Designing a minibinder for a cupin type-2 domain-containing protein

The target is a cupin type-2 domain-containing protein from the Terrabacteria group.

Target sequence: MDFLRNLPTQQPQQLTQLIQIQPGRVVSMAMSRQEHCQMTLLAFGDGESISEECYFGDTLYYILEGALDVSAGEDSYCLQTGDCLAVPAHTPHAVVAPDGCKLLQITLS

Starting binder sequence: MTYHYEVYRESGEKFLEMYVEDRKNSSPEELAEEAARYLKVDGDRYVIVRVFRLDEDENIVEKLLETELPLIN

A model of the two together, with the target as the first chain:
């Protein structure tokens, strides 16, 4: 596979089984890293966070397991399993997983 | 600290790679053992794990460890 990585081919998979939460850590696994498309699987330990980031592309967060708090300026969102949130390009935002989280992050530019 | 793992099957085929932001000051051996603990590689008795330290731009700075680790059934 030229554009996808870290995935078994021709085998149905549960994304939550491909990555595990590790206490005290944020673990990330690239499913694709292309000039105009980045797909990343992330697992957050309890209370773990990513400090404010700003991407040049539109970013989708899709929650696979647990919950994620997203803050962007004055706005905040609580995402649960199965929820998604689209963050427009050039929008500073930060995320926190108070009780752990697994998510798929897709950035398109 | 940010680390990069590479995991190889006993055949030598690269199975996966991942990045870890670790706040626990884990040793390279602890990081490798935990990487093996979470793997599901049918048919192999062990994997080969390489651990690398990254700089702030995610460039590999050095290889910290390369070791064979048994898979837990």
């Amino acid at each position: 596979m030229d554009f996808l990585r870290n995935l078994p081919t021709q085998q149905p998979q549960q994304l939550t089984q491909l990555i595990q939460i590790q206490p005290g850590r944020v673990v990330s696994m690239a499913m694709s890293r292309q000039e105009h498309c980045q797909m990343t699987l992330l697992a957050f330990g309890d209370g773990e966070s990513i400090s404010e980031e700003c991407y040049f592309g539109d970013t989708l967060y899709y929650i696979l397991e647990g919950a994620l708090d997203v803050s962007a300026g004055e706005d905040s969102y609580c995402l649960q399993t199965g929820d998604c949130l689209a963050v427009p390009a050039h929008t500073p935002h930060a995320v926190v997983a108070p009780d752990g989280c697994k998510l798929l992050q897709i950035t398109l530019s | 600290m940010t680390y990069h793992y590479e995991v190889y099957r006993e055949s030598g085929e690269k199975f996966l790679e991942m990045y870890v932001e670790d706040r626990k000051n884990s040793s390279p051996e602890e990081l490798a053992e935990e990487a093996a603990r979470y793997l599901k590689v049918d048919g192999d008795r062990y994997v080969i794990v390489r651990v690398f330290r990254l700089d702030e731009d995610e460039n590999i700075v050095e290889k910290l460890l390369e070791t064979e680790l048994p898979l837990i059934n």

All structures and binding effects here are computed rather than measured, and may be mistaken.

Problem. What happens when the starting binder takes Arg23Gln in a loop and Leu31Tyr in helix 1?

Solution. The variant ranks worse, so the start remains the parent, the best design so far on which each variant is built. Neither can be placed reliably on the target, so contacts offer no explanation.

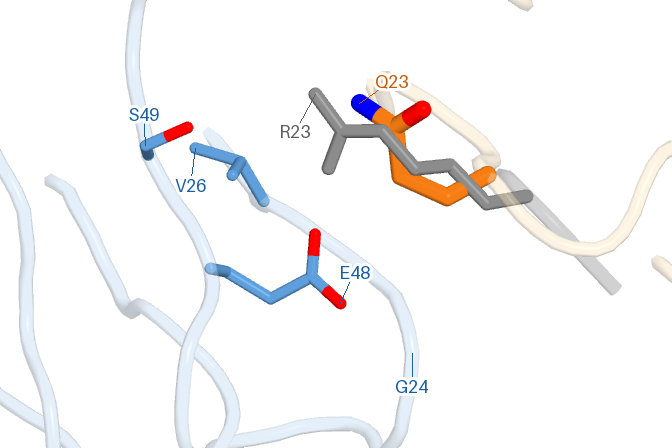
Arg23Gln with target Gly24, Val26, Glu48 and Ser49, showing the old side chain in gray, the new one in orange and target residues in blue. Dashes in these pictures mark polar contacts in a single prediction; the text goes by what most predictions agree on, which may be fewer bonds.

Problem. How does the binder fare with Lys24Gly in the loop and Glu34His in helix 1?

Solution. The calculation disfavors the pair, and the parent stays. Again no binding arrangement is reliable enough to interpret.

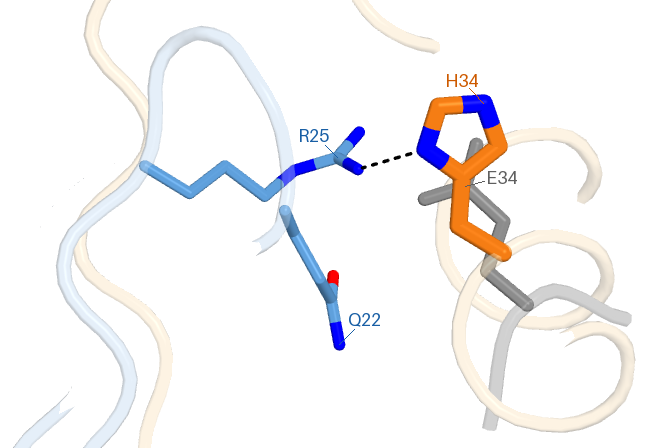
Glu34His with target Gln22 and Arg25.

Problem. What about Glu34Trp in the helix, combined with Ser26Glu in the loop?

Solution. This is predicted to be deleterious and is dropped. With the binder's placement still uncertain, the cause is unknown.

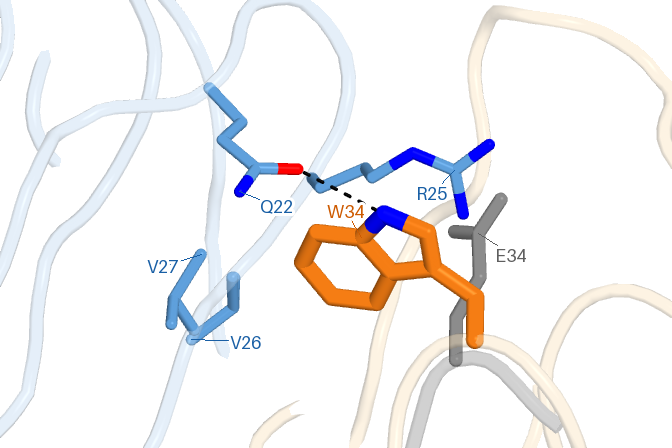
Glu34Trp with target Gln22, Arg25, Val26 and Val27, the old binder overlaid on the new pose.

Problem. Glu17Asp shortens an acidic side chain in strand 2 by one carbon. What follows?

Solution. The variant ranks far better and becomes the parent. The binder now has a well-defined pose, in which its Asp17 forms a salt bridge with target Arg5 and hydrogen bonds with target Asn6, including through the backbone. Since the charge is unchanged, the gain probably comes from geometry: a shorter, less flexible side chain may hold the carboxylate where this target loop can use it.

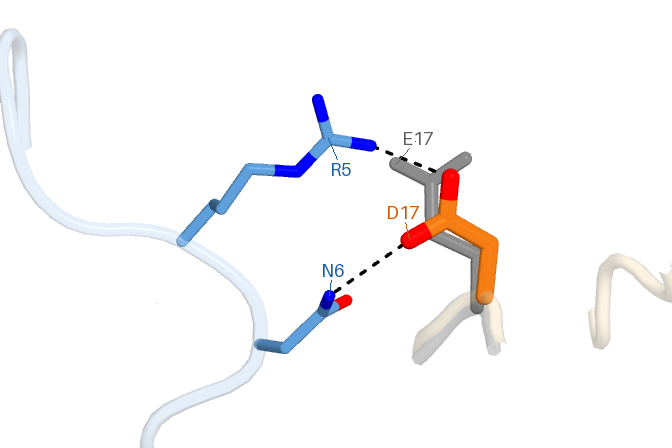
Glu17Asp with target Arg5 and Asn6.

Problem. What comes of Tyr19Ile in strand 2 together with Glu34Asp in helix 1?

Solution. The pair is predicted to be beneficial, and both mutations carry forward. Binder Ile19 keeps the main-chain hydrogen bond with target Ser28 but gives up the tyrosine's hydrogen bond and packing with target Arg33. Where binder Glu34 only grazes target Gln22 and Arg25, Asp34 makes a salt bridge with that arginine. The bridge may outweigh the losses, though neither mutation is tested alone.

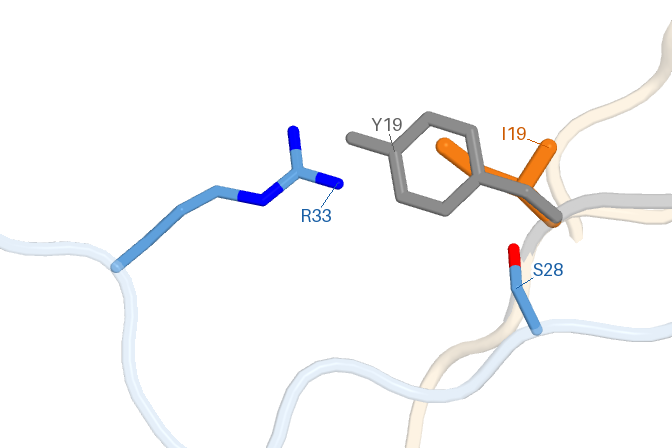
Tyr19Ile with target Ser28 and Arg33.

Problem. Lys14Glu reverses a charge in a binder loop. Which way does the ranking move?

Solution. The variant ranks far worse and is discarded. Binder Lys14 lies near the similarly charged target Arg5, so a reversal looks attractive, yet Glu14 finds no lasting partner. Binder Glu58 also loses its salt bridge with target Arg33. Local charge alone does not explain this result.

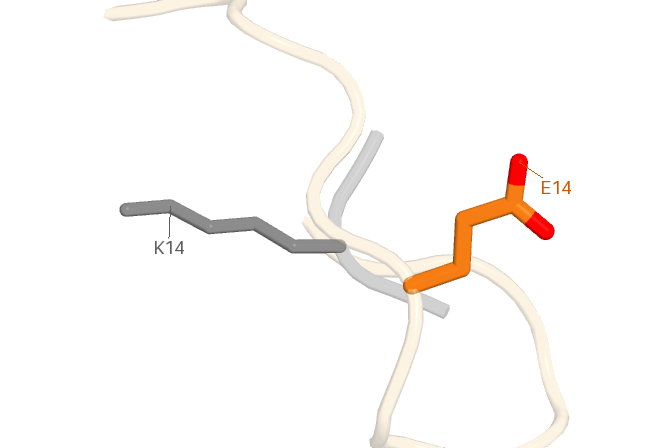
Lys14Glu, the old binder overlaid on the new pose, with no target residue near enough to draw.

Problem. How do Phe15Glu and Asp22His, both in strand 2, compare with the parent?

Solution. They are strongly disfavored. Binder residue 15 loses only a glancing contact with target Asn6. Binder His22 still rests against target Arg25 but lacks the aspartate's salt bridge, and the adjoining loop loses hydrogen bonds to the backbones of target Pro23 and Ser49. The missing charge at position 22 is a plausible cause.

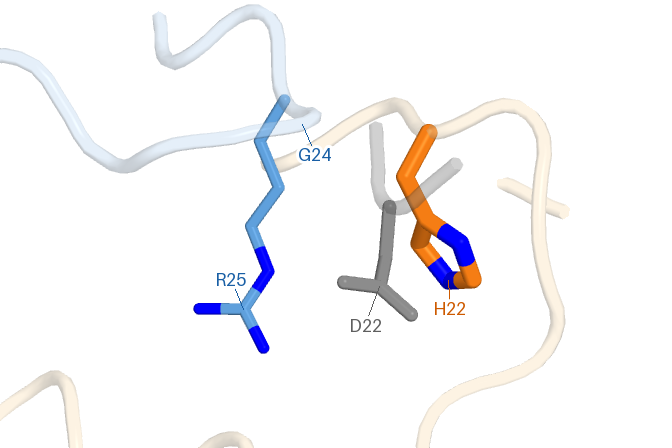
Asp22His with target Gly24 and Arg25.

Problem. What does Asp22Tyr do on its own?

Solution. It is predicted to be highly deleterious. In the parent, Asp22 both lies against target Arg25 and pairs with its charge. With a bulky, neutral ring there, the binder has no reliable placement, which suggests that the small acid anchors the strand.

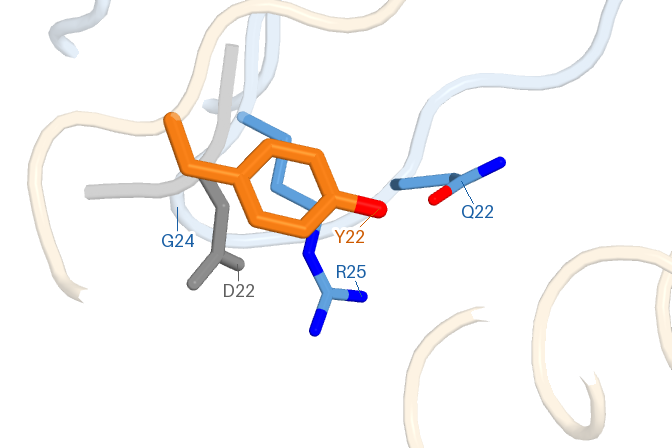
Asp22Tyr with target Gln22, Gly24 and Arg25.

Problem. Suppose strand 2 takes Val20Thr and Asp22Gly instead. What then?

Solution. This variant ranks far worse, and the binder sits differently. Binder Val20's packing against target Arg25 and Val27 gives way to a faint contact between Thr20 and target Asn6, while binder Gly22 has no side chain to pair with the arginine. Either loss could contribute.

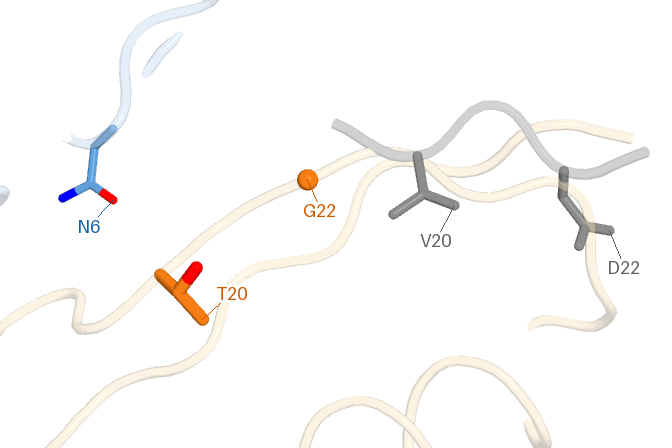
Val20Thr and Asp22Gly with target Asn6, the old binder overlaid on the new pose.

Problem. How does Val20Gln fare by itself?

Solution. The calculation disfavors it, so valine stays. Binder Gln20 still packs against target Val27 and trades packing with target Arg25 for a hydrogen bond. That bond may not repay the cost of taking a flexible polar group out of water, and branched valine generally suits strands better.

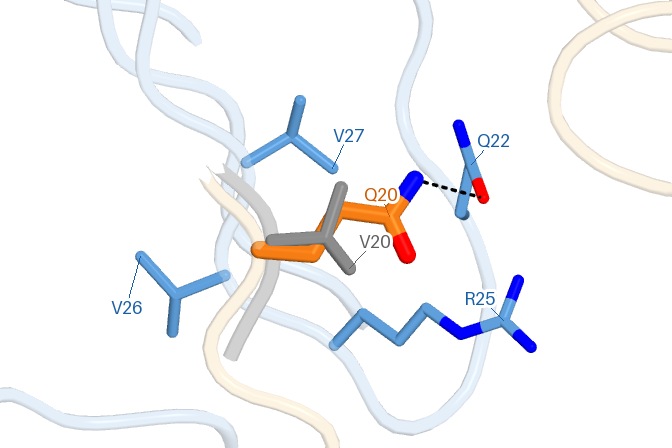
Val20Gln with target Gln22, Arg25, Val26 and Val27.

Problem. What is the effect of Leu16Tyr in strand 2 with Glu58Met in a loop?

Solution. The pair is predicted to be neutral, and the parent is kept. Binder Tyr16, like the leucine, only brushes target Asn6, and adds a light touch on target Met29. Binder residue 58 loses its salt bridge with target Arg33, and hydrogen bonds to target Pro23 and Ser49 also go. These contacts seem dispensable here, unless something offsets their loss.

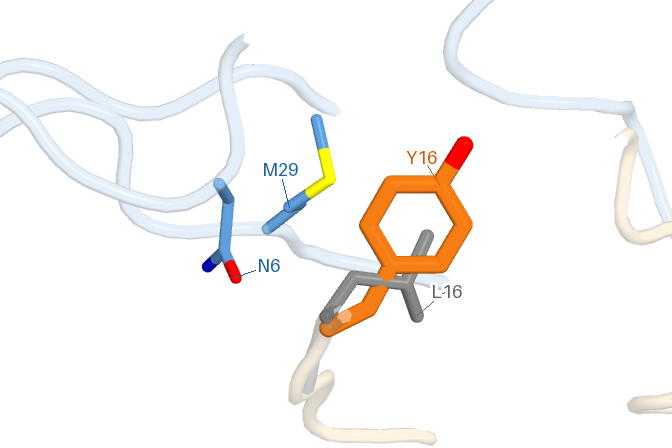
Leu16Tyr with target Asn6 and Met29.

Problem. Where do Lys24Arg in the loop and Asp34Asn in helix 1 leave the binder?

Solution. It ranks worse than the parent. Binder Arg24 leans on target Gly24 but lacks the lysine's hydrogen bond to the backbone of target Pro23. Binder Asn34 keeps the aspartate's shape without its charge, so the salt bridge with target Arg25 disappears. Both losses may matter, as may lost packing against target Met29.

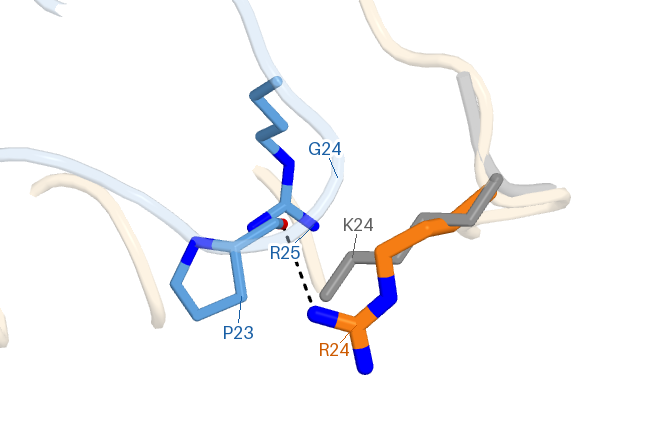
Lys24Arg with target Pro23, Gly24 and Arg25.

Problem. What results from Phe15Ile and Glu21Leu, both in strand 2?

Solution. The variant is favored by the calculation and becomes the parent. Binder residue 15 only skims target Asn6, before and after. Binder Leu21 keeps the main-chain hydrogen bond with target Val26 and now also packs against that valine. Matching nonpolar side chains across paired strands is the likelier source of the gain, though it is not isolated.

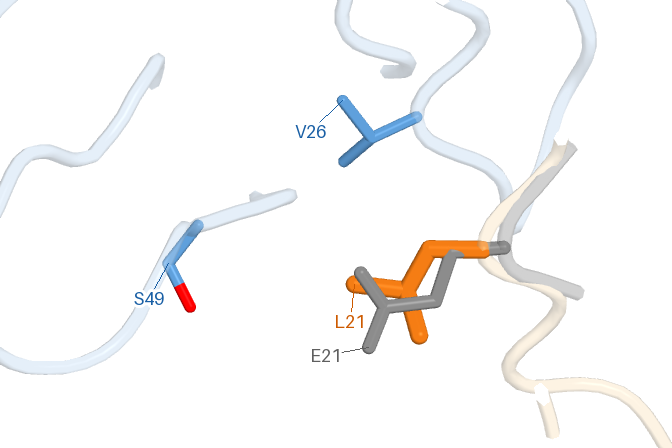
Glu21Leu with target Val26 and Ser49.

Problem. What does the loop mutation Lys24Gly do alone in this parent?

Solution. It is predicted to be deleterious. Binder Lys24 packs against target Pro23 and hydrogen bonds to its backbone, whereas the glycine scarcely reaches the target's Gly24. Those contacts, or a less flexible loop, appear to be worth the lysine's closeness to the positive target Arg25.

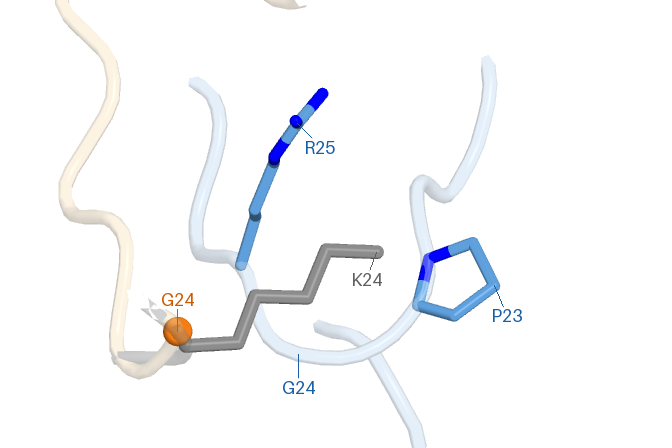
Lys24Gly with target Pro23, Gly24 and Arg25.

Problem. How do Met18Ile in strand 2 and Tyr38Asn in helix 1 rank together?

Solution. They rank far worse. Binder Met18 spans target Val27 and Met29, but Ile18 reaches only the latter. Binder Tyr38 lies against target Gln20 and Gln22, while the smaller asparagine makes no persistent contact. Reduced packing is the probable cause, with each mutation's share unknown.

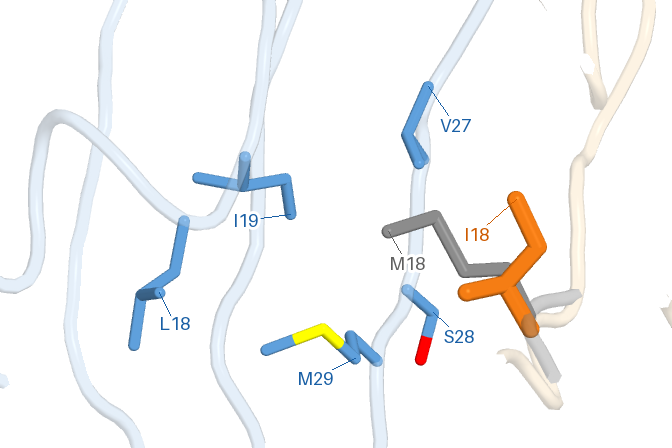
Met18Ile with target residues including Val27, Ser28 and Met29.

Problem. What if Leu21Glu in the strand accompanies Asp34Asn in the helix?

Solution. The calculation strongly disfavors this. Binder Glu21 retains the main-chain bond with target Val26 but not the packing, and binder Asn34 gives up the salt bridge with target Arg25. Binder Glu30 pairs with that arginine instead, apparently without making up the difference.

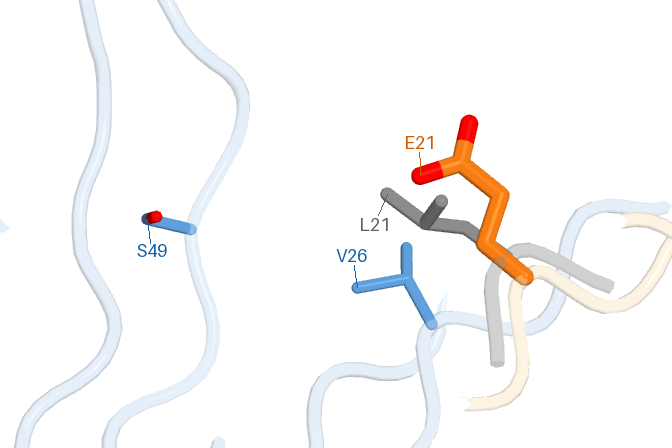
Leu21Glu with target Val26 and Ser49.

Problem. What should we expect from Glu30Tyr in helix 1?

Solution. It is predicted to be highly deleterious. Both side chains merely graze target Arg25. Elsewhere, some backbone hydrogen bonding to target Ser28 and packing against target Pro23 are lost while other packing is gained, which does not clearly explain so large an effect.

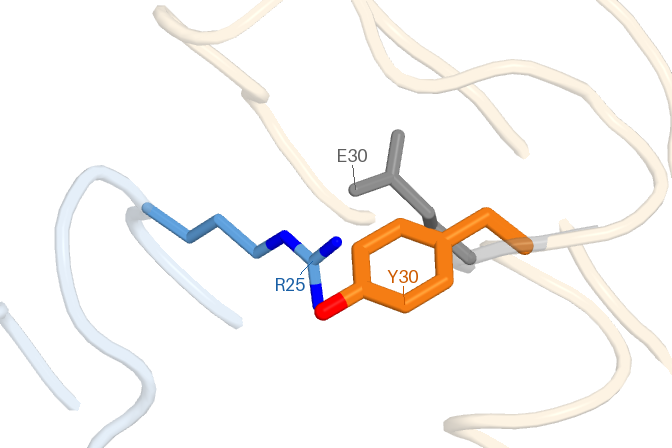
Glu30Tyr with target Arg25.

Problem. How does strand 2 respond to Met18Gly with Ile19Tyr?

Solution. The variant ranks about level with the parent, which stays. Binder Gly18 gives up the methionine's packing against target Val27 and Met29. Binder Tyr19 preserves the backbone bonds to target Ser28 and adds packing with it and target Leu42, while binder Leu16 settles against target Met29. The gains and losses may cancel.

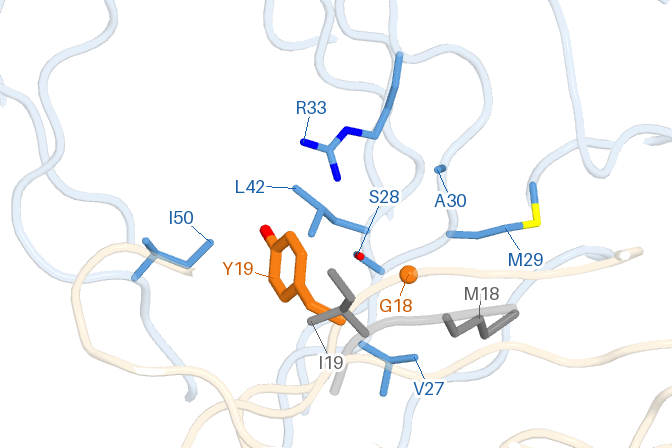
Met18Gly and Ile19Tyr with target residues including Val27, Ser28, Met29 and Leu42.

Problem. What happens with Leu21Gln and Asp22His, side by side in strand 2?

Solution. The pair ranks far worse. The parent's packing against target Val26 and salt bridge with target Arg25 give way to an uncertain placement. This fits the other replacements of binder Asp22, although losing the leucine may add to the damage.

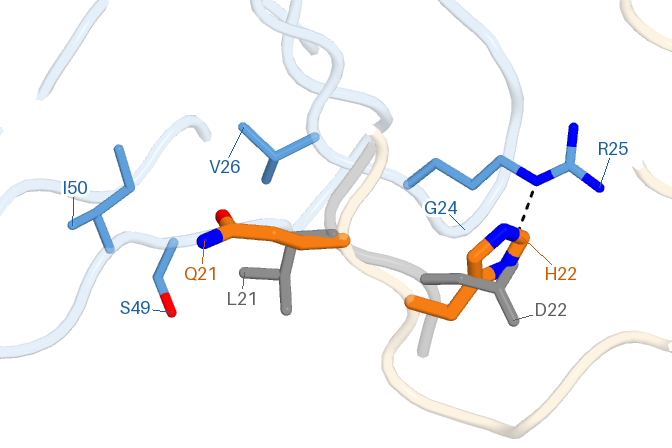
Leu21Gln and Asp22His with target Gly24, Arg25, Val26, Ser49 and Ile50.

The best design overall carries Phe15Ile, Glu17Asp, Tyr19Ile, Glu21Leu and Glu34Asp. It ranks far better than the start and has a confidently predicted interface.

Final binder sequence: MTYHYEVYRESGEKILDMIVLDRKNSSPEELAEDAARYLKVDGDRYVIVRVFRLDEDENIVEKLLETELPLIN

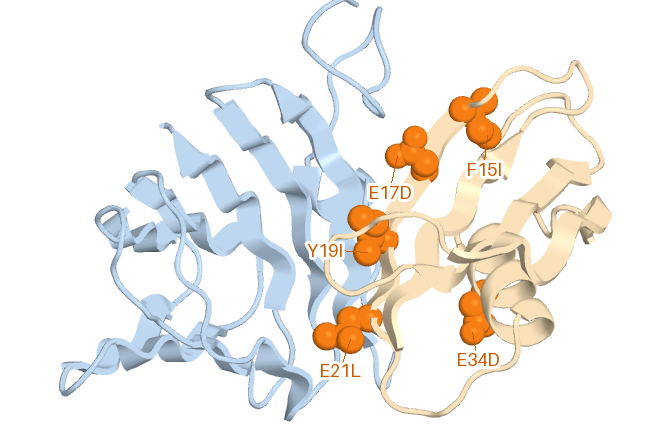
The final complex, with the target in pale blue, the binder in pale orange and side chains that differ from the start as orange spheres.

What, then, does this target want? The predictions favor a binder strand whose backbone, at positions 19 and 21, pairs with target Ser28 and Val26. Short acids flank that pairing: binder Asp17 meets target Arg5 and Asn6, and binder Asp22 meets target Arg25. Single mutations support both, as well as binder Val20 against target Arg25 and Val27, and binder Lys24 against target Pro23. Paired mutations suggest a nonpolar Leu21 for target Val26, an acidic Asp34 for target Arg25 and an aromatic Tyr38 for target Gln20 and Gln22. Binder Arg23 adds a modelled salt bridge with target Glu48, while binder positions 18 and 19 allow more than one way to pack.

The predictions disfavor removing the acids around target Arg25 or putting polar side chains at binder positions 20 and 21. They also disfavor Lys14Glu and Glu30Tyr, so a residue with a nearby like charge or little contact is not necessarily free to change.